# Reshaping a nanobody against a VapC family toxin

The starting design is a nanobody (VHH) whose three binding loops, the CDRs, rest against helices and loops of a type II toxin-antitoxin system VapC family toxin from Actinomycetota.

Target sequence: MLVIDASATTALCLAEDGFDLVSDTLVAPMLLRSEVLSALQGMQWRREIDPRLADIGVDRLLAAPVRLVRRLEVWRRARDVAQSLGWAKTYDAEYVALAQLHAVPLLTIDDRMRRRVESLIQVRTPSDLPR

Starting nanobody: QVQLVESGGGLVQAGDSLTLSCAASGRLSGILAMGWFRQHPGKEREFVASIFRFFGSKYYADSVKGRFTISRDDVKNMVYLQMNSLKPEDTAVYYCAAGVGISGDSSRSNVRYWGQGTQVTVSS

Computed backbone of the complex, before any changes:
Amino acid sequence: MLVIDASATTALCLAEDGFDLVSDTLVAPMLLRSEVLSALQGMQWRREIDPRLADIGVDRLLAAPVRLVRRLEVWRRARDVAQSLGWAKTYDAEYVALAQLHAVPLLTIDDRMRRRVESLIQVRTPSDLPR
Amino acid sequence: QVQLVESGGGLVQAGDSLTLSCAASGRLSGILAMGWFRQHPGKEREFVASIFRFFGSKYYADSVKGRFTISRDDVKNMVYLQMNSLKPEDTAVYYCAAGVGISGDSSRSNVRYWGQGTQVTVSS
């Protein structure tokens, strides 16, 4: 089981093989869906992807094999995580909180996220995954 | 804002091996795939190989499967094409490509940056 963040999810939505690249059970906070949709829109707005590829990404997001977790305990712990890390916002802290509650790693491709949270949780990158 | 520089092209004999290199520099945000296309004289560019940047999955055109190998060096932001058992029909200008999707299926391909190209000539 891995917690997956928006960075890794967005990459998998746009990959030719999609989520077949990861064999682990994937879980995330409910906000994942909004974050990935926003990321895809932002990529299209900056012309990093064309509208057709963005549409493929959205379709992949809607079909993504990611279990979305809605638990009030995640939000309470996310606030504690944000306070301990000196963060003004709790959004990224929800992923850390979920990883702590399940005692599982966070999968990310965002180096900033990795560096900011690796003192609190195990972090996996795609290169760390079994092939 | 991304620069791609190919190297390693040249003249070789049929049956020889050759390694192409592509150095990527600049802001790589939004780049999820890198790969190689080639262009024969008078033809459109055709897909050769690609690698998905973070997850490492590799894709090949049928014409090169088993002979060519794509690889990467994440530290140096390098992508390599090892070309074995070269044939005269492999003679082309080889282009490094970077984007979100790089595939033989044009509907899944989104190349944002191209290199200048490197000539590979295979004589019989």
């Amino acid at each position: 089981m891995l917690v997956i963040d928006a960075s890794a999810t967005t990459a998998l939505c746009l990959a030719e093989d999609g989520f077949d690249l990861v064999s682990d059970t994937l879980v995330a906070p409910m906000l994942l869906r909004s974050e990935v949709l926003s990321a895809l829109q932002g990529m299209q707005w900056r012309r990093e992807i064309d509208p057709r590829l963005a549409d493929i990404g959205v379709d992949r997001l809607l079909a993504a094999p990611v279990r979305l977790v809605r638990r009030l305990e995640v939000w309470r712990r996310a606030r504690d995580v944000a306070q301990s890390l000196g963060w003004a916002k709790t959004y990224d802290a929800e992923y850390v909180a979920l990883a702590q509650l399940h005692a599982v790693p966070l999968l990310t491709i965002d180096d900033r996220m990795r560096r900011r949270v690796e003192s609190l949780i195990q972090v996996r990158t795609p290169s760390d995954l079994p092939r | 804002q991304v620069q791609l520089v190919e190297s390693g092209g040249g003249l070789v004999q049929a049956g020889d091996s050759l390694t192409l290199s592509c150095a990527a520099s600049g802001r790589l945000s939004g780049i999820l795939a890198m790969g190689w296309f080639r262009q024969h004289p008078g033809k459109e560019r055709e897909f050769v190989a690609s690698i998905f940047r973070f997850f490492g999955s590799k894709y090949y055109a049928d014409s090169v499967k088993g002979r060519f190998t794509i690889s990467r060096d994440d530290v140096k932001n390098m992508v390599y094409l090892q070309m074995n058992s070269l044939k005269p029909e492999d003679t082309a200008v080889y282009y490094c490509a970077a984007g979100v999707g790089i595939s033989g299926d044009s509907s899944r391909s989104n190349v944002r940056y191209w290199g200048q190209g490197t000539q590979v000539t295979v004589s019989s």

Residues are numbered sequentially along each chain, not by an antibody scheme. All structures are predicted, and the outcomes are computed from their interfaces rather than measured.

In CDR1, L32 lies against target A11 and L14. CDR2 sets F52, F54 and F55 on a hydrophobic surface that includes target A11, L12, L21, I109 and P126, while Y59 hydrogen-bonds to target D17. CDR3 covers more polar ground, from target E16 to the stretch between E48 and L53.

## The hydrophobic surface under CDR1 and CDR2

The first design carries G30A/F55N/R108N. Beforehand, G30 grazes target E48, F55 nestles among target A11, L12, L21 and P126, and R108 hydrogen-bonds to the target's E16 backbone, close to the like charge of target R60. The modelled interaction gets much weaker, and the start remains the running best. No reliable pose emerges. Losing a large nonpolar ring from a hydrophobic patch is a plausible cause, though that mutation is not tested alone.

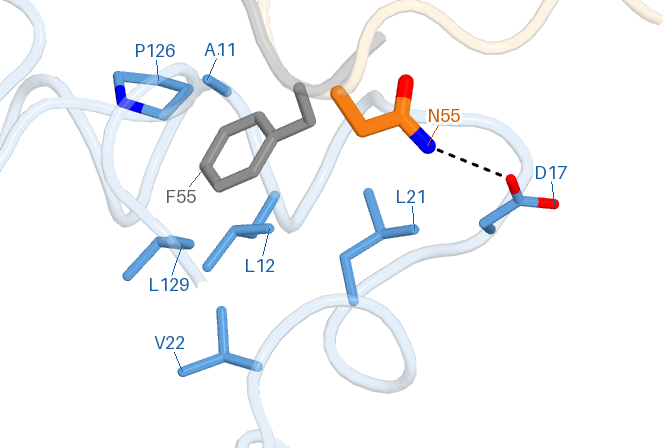
F55N near target A11, L12, L21 and P126, with the old side chain gray, the new one orange and target residues blue. Only one of the repeated predictions is pictured each time, with dashes for its possible hydrogen bonds; the description keeps to bonds found in a majority of the models.

I31N/L32W alters two CDR1 neighbours: I31, which has no lasting contact, and L32, on target A11 and L14. This design comes out far ahead in the prediction and becomes the running best. The pose shifts, bringing N31 onto target A11 and N110 against target D50, while F52 leaves target A15. W32 finds no steady partner, so the gain may come from reseating the nanobody as a whole.

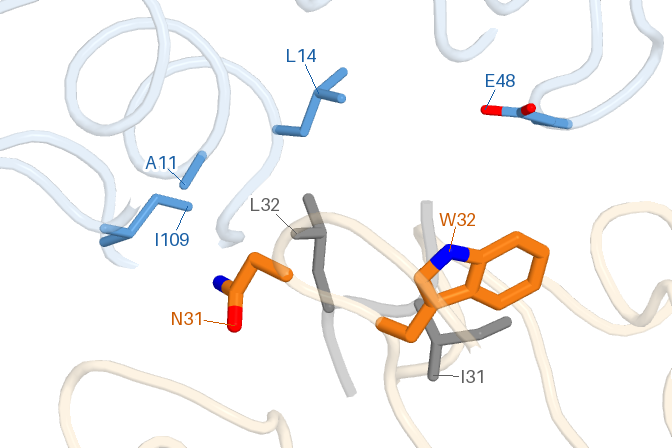
I31N/L32W with target A11, L14, E48 and I109.

Next is F52Y/G101A. F52 now lacks a consistent contact, and G101 only brushes target L53. The prediction is essentially unchanged, so neither mutation is kept. Y52 skims target A15 and E16, and A101 skims target L14 and L53, perhaps too lightly to matter.

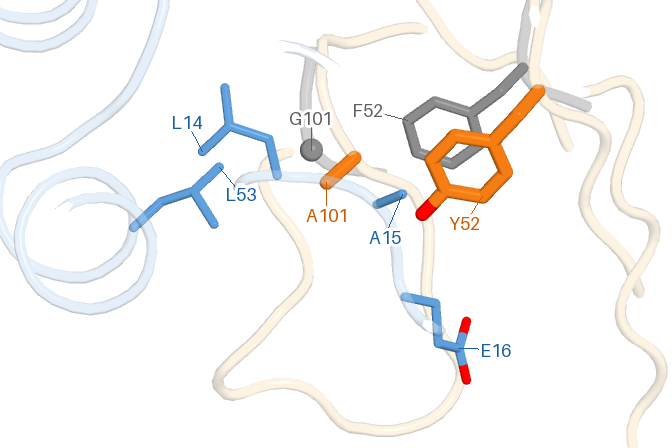
F52Y/G101A beside target L14, A15, E16 and L53.

F55L/S57I/S103N replaces the ring lying on target L12, L21, V22, I109 and P126, a serine at the edge of target L21, and a serine hydrogen-bonded to target E16. It falls far behind in the prediction and is discarded. The nanobody cannot be placed with confidence. Leucine is nonpolar but may not fill the space of a flat ring, and either serine replacement could also contribute.

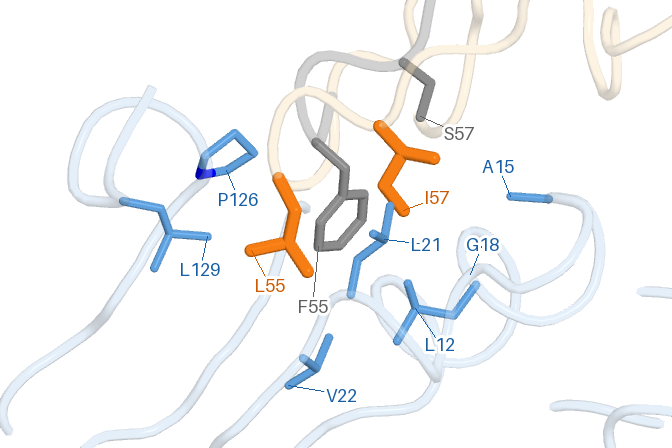
F55L/S57I among target L12, L21, V22 and P126.

## CDR3 and the target's acidic residues

S103T/S109T/R112V involves three polar partners: S103 and S109 hydrogen-bond to target E16 and D50 respectively, and R112 forms a salt bridge with target E48. The result is a much weaker modelled interaction, and the running best stands. T103 keeps its bond, but T109 merely grazes target R52, and V112 touches target E48 without a charge to pair with it. N110 also stops packing against target D50 and L53. A looser hold on this acidic stretch likely explains the loss.

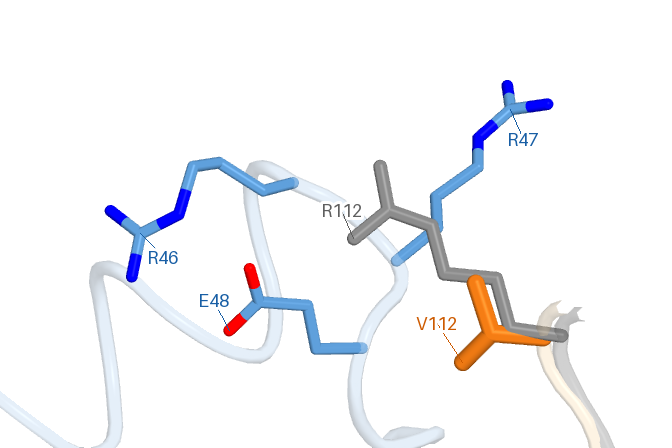
R112V next to target R46, R47 and E48.

In G104S/S106G, the outgoing glycine has no stable contact and the outgoing serine just reaches target R52. The modelled interaction gets stronger, and both mutations are carried forward. S104 takes over from S103 at target E16, hydrogen-bonding through both backbone and side chain. G106 has no regular partner, and S109 now also packs against target D50. The new hydroxyl may anchor the loop while the flexible glycine lets it settle.

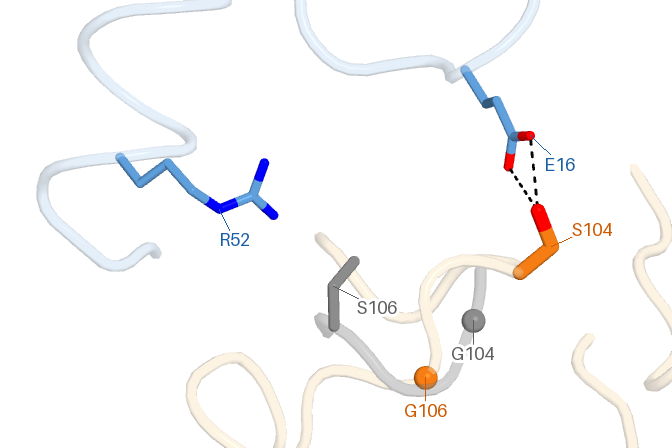
G104S/S106G with target E16 and R52.

F54S/S104H exchanges that E16-bound serine along with F54, which rests on target I109 and P126. The prediction puts it far behind the running best. S54 retains only target I109. H104 keeps the backbone bond and reaches target L53 and I56, but loses the side-chain bond to target E16. Although F52 gains target A11 and A15, S109 and N110 no longer pack against target D50. The bulky histidine may displace CDR3, while serine offers less nonpolar surface than the ring it replaces.

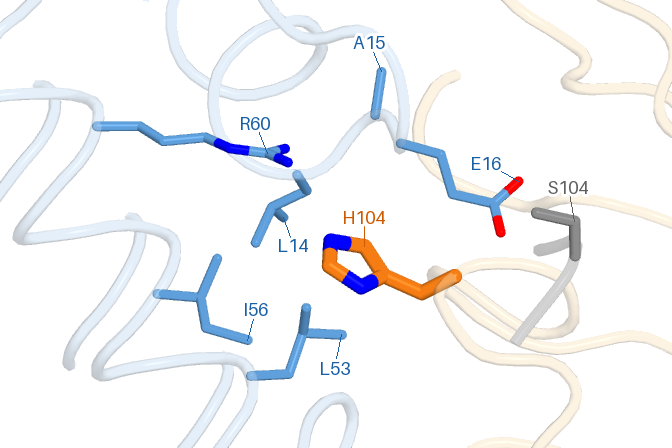
S104H near target E16, L53 and I56, with the old binder laid onto the new pose.

Before N31R/S57T/N110T, N31 sits on target A11 and S57 brushes target L21. N110 hydrogen-bonds to both the backbone and side chain of target D50 and leans on target L53. With the mutations, the modelled interaction weakens sharply and the design is dropped. There is no dependable pose to inspect, but threonine may be too short to reproduce the bonds of the N110 amide.

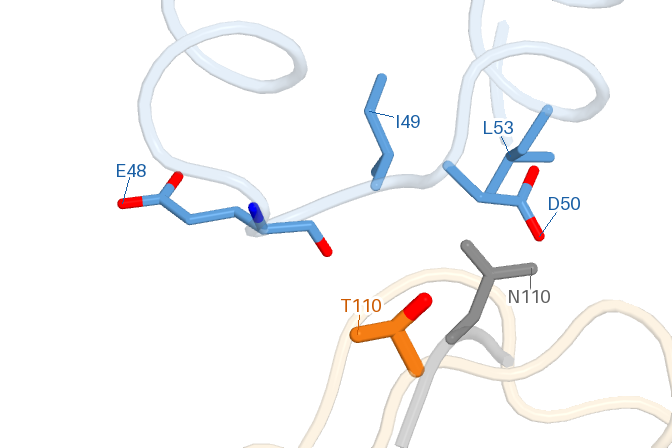
N110T beside target E48, I49, D50 and L53.

## Around the CDR2 aromatics

F54I/F55Y/Y59I changes three rings. F54 touches target I109 and P126, F55 spans the patch from target L12 to L129, and Y59 lies on target E16 while hydrogen-bonding to target D17. This design trails by a wide margin in the prediction and is not kept. I54 moves to target A8, A11 and L12, Y55 loses target I109 and P126, and I59 has no hydroxyl for target D17. Both the rearranged packing and the missing bond probably count.

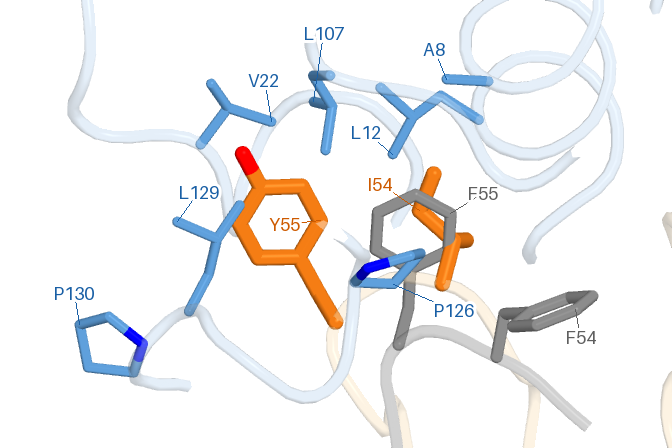
F54I/F55Y with target A8, L12, V22, P126 and L129.

G30N/F52Y/R53W starts from G30 just reaching target I109, with no steady contact from F52 or R53. It comes out ahead in the prediction and is the new running best. Y52 settles on target A15 and E16, N30 still only grazes target I109, and W53 has no fixed partner. Tyrosine plausibly suits this partly polar spot, yet F52Y brought no gain alongside G101A, so the other mutations or the altered CDR3 may matter too.

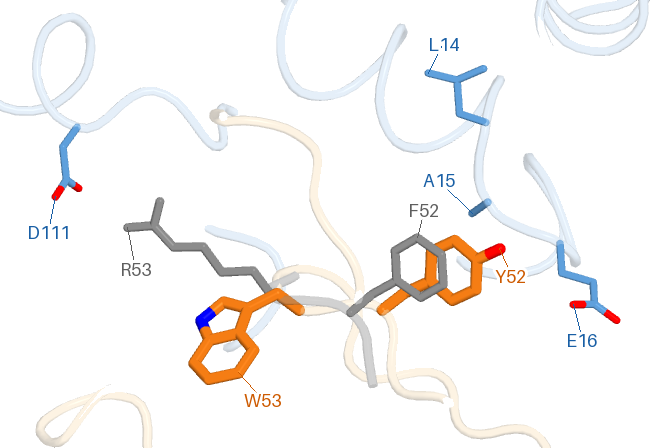
F52Y/R53W near target L14, A15, E16 and D111.

M34Y/Y52F/S109E acts on M34, which has no regular contact, Y52 on target A15 and E16, and S109, hydrogen-bonded to target D50. The modelled interaction becomes far weaker, leaving the running best in place. Y34 gains no partner, F52 trades target E16 for A11, and E109 meets target D50 without the bond. Bringing two carboxylates together is a likely cost.

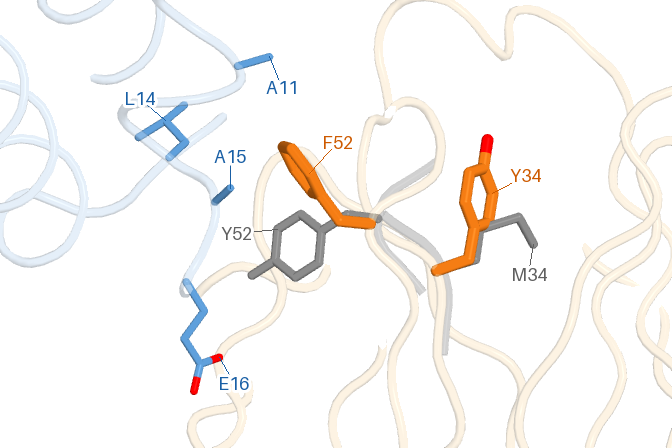
M34Y/Y52F with target A11, L14, A15 and E16.

## CDR1, CDR3 and the target's E48–D50 loop

N31S/S109D replaces the asparagine on target A11 and the serine bonded to target D50. In the prediction it lands far behind, and is set aside. S31 makes no lasting contact, and D109 presses its negative charge against target D50. N30 picks up a hydrogen bond to target E48, which apparently cannot compensate. As with glutamate, repulsion is a reasonable explanation.

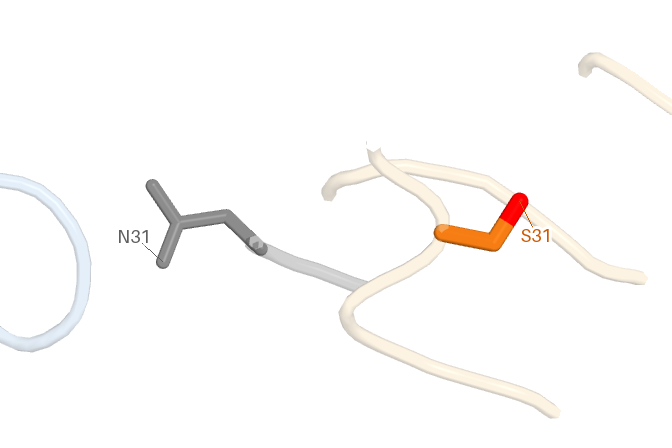
N31S, with the old binder laid onto the new pose and no target residue close enough to draw.

Y52G/S109E/N110S alters the ring on target A15 and E16 and both hydrogen-bond partners of target D50. A large drop in the modelled interaction follows, and nothing is carried forward. The pose is too uncertain to read, but removing the ring while disturbing the bonds to target D50 could loosen two regions at once.

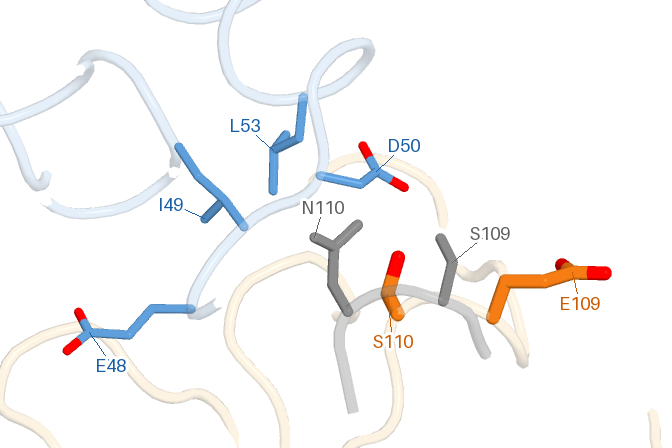
S109E/N110S beside target E48, I49, D50 and L53.

Y52D/V100I pairs the same tyrosine with V100, which rests on target E48 and I49. The running best stays far ahead of this design in the prediction. I100 keeps the valine's partners, whereas D52 hardly reaches target A15 and F55 loses target V22. Aspartate is the likelier cause, since it gives up ring packing and adds negative charge in the neighbourhood of target E16.

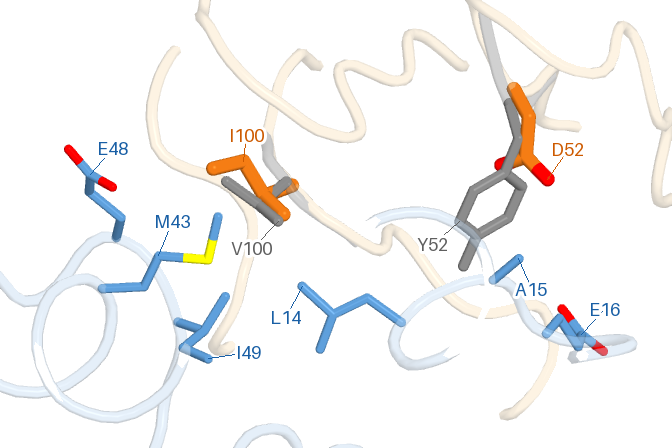
Y52D/V100I with target A15, E16, E48 and I49.

In S57P/S104D/R112Y, the original residues lie on target L21, hydrogen-bond to target E16 and pack against target E48, respectively. The modelled interaction gets much weaker, and the design is rejected. With no trustworthy pose, only general chemistry offers reasons: proline may distort CDR2, aspartate may repel target E16, and tyrosine removes a positive charge beside target E48.

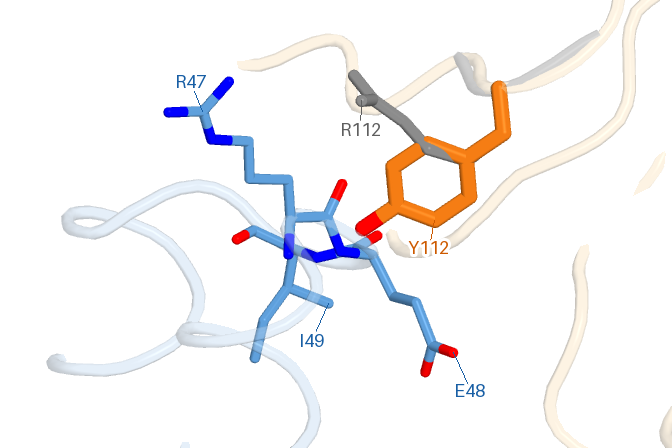
R112Y near target R47, E48 and I49, with the variant laid onto the earlier design's pose.

N31L/G101A/R108V replaces N31 on target A11, G101 at the fringe of target L53, and R108, now without a steady contact. The design pulls ahead in the prediction and becomes the running best. L31 and V108 have no consistent partners, and A101 only brushes target L14 and L53, so their own contacts do not explain the gain. The effect may be indirect: W32 now lies on target T10 and A11, and N30 hydrogen-bonds to target E48.

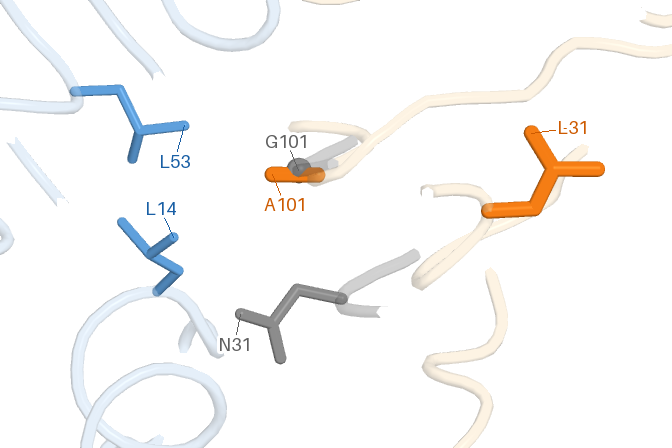
N31L/G101A with target L14 and L53, the old binder laid onto the new pose.

## The whole interface

The best design overall carries G30N/I31L/L32W/F52Y/R53W/G101A/G104S/S106G/R108V. Its interface is confidently predicted, and its modelled interaction is far stronger than that of the start.

Final nanobody: QVQLVESGGGLVQAGDSLTLSCAASGRLSNLWAMGWFRQHPGKEREFVASIYWFFGSKYYADSVKGRFTISRDDVKNMVYLQMNSLKPEDTAVYYCAAGVAISSDGSVSNVRYWGQGTQVTVSS

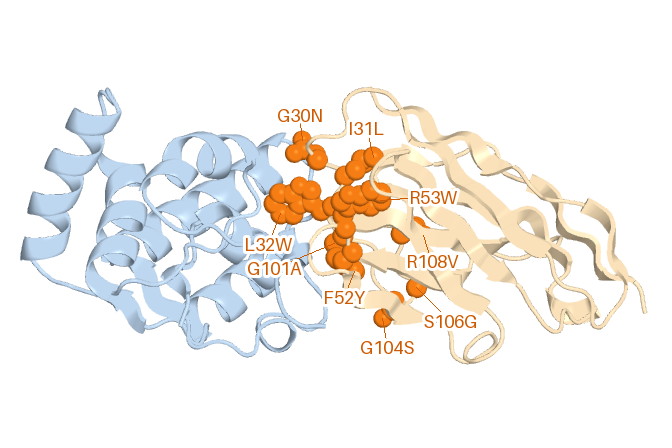
The final complex, with the target pale blue, the binder pale orange and side chains that differ from the start as orange spheres.

On the target's hydrophobic surface, the predictions favor aromatic side chains: F55 on target L12, L21, V22 and P126, F54 on target I109, and W32 on target T10, A11 and M43. Where the surface turns acidic, at target E16 and D17, they favor tyrosines at binder positions 52 and 59.

Elsewhere, the target's carboxylates are best met in these models by small, neutral hydrogen-bonding residues: S104 for target E16, S109 and N110 for target D50, and N30 for target E48. Nonpolar V100 covers target E48 and I49, and positively charged R112 bonds to the target's R47 backbone.

The predictions disfavor designs with acidic residues at binder positions 52, 104 or 109, a bulky residue at 104, or replacements for F54, F55, S57, Y59, N110 or R112. Because every mutation comes with others, these preferences are inferred from combinations and are not established for any position alone.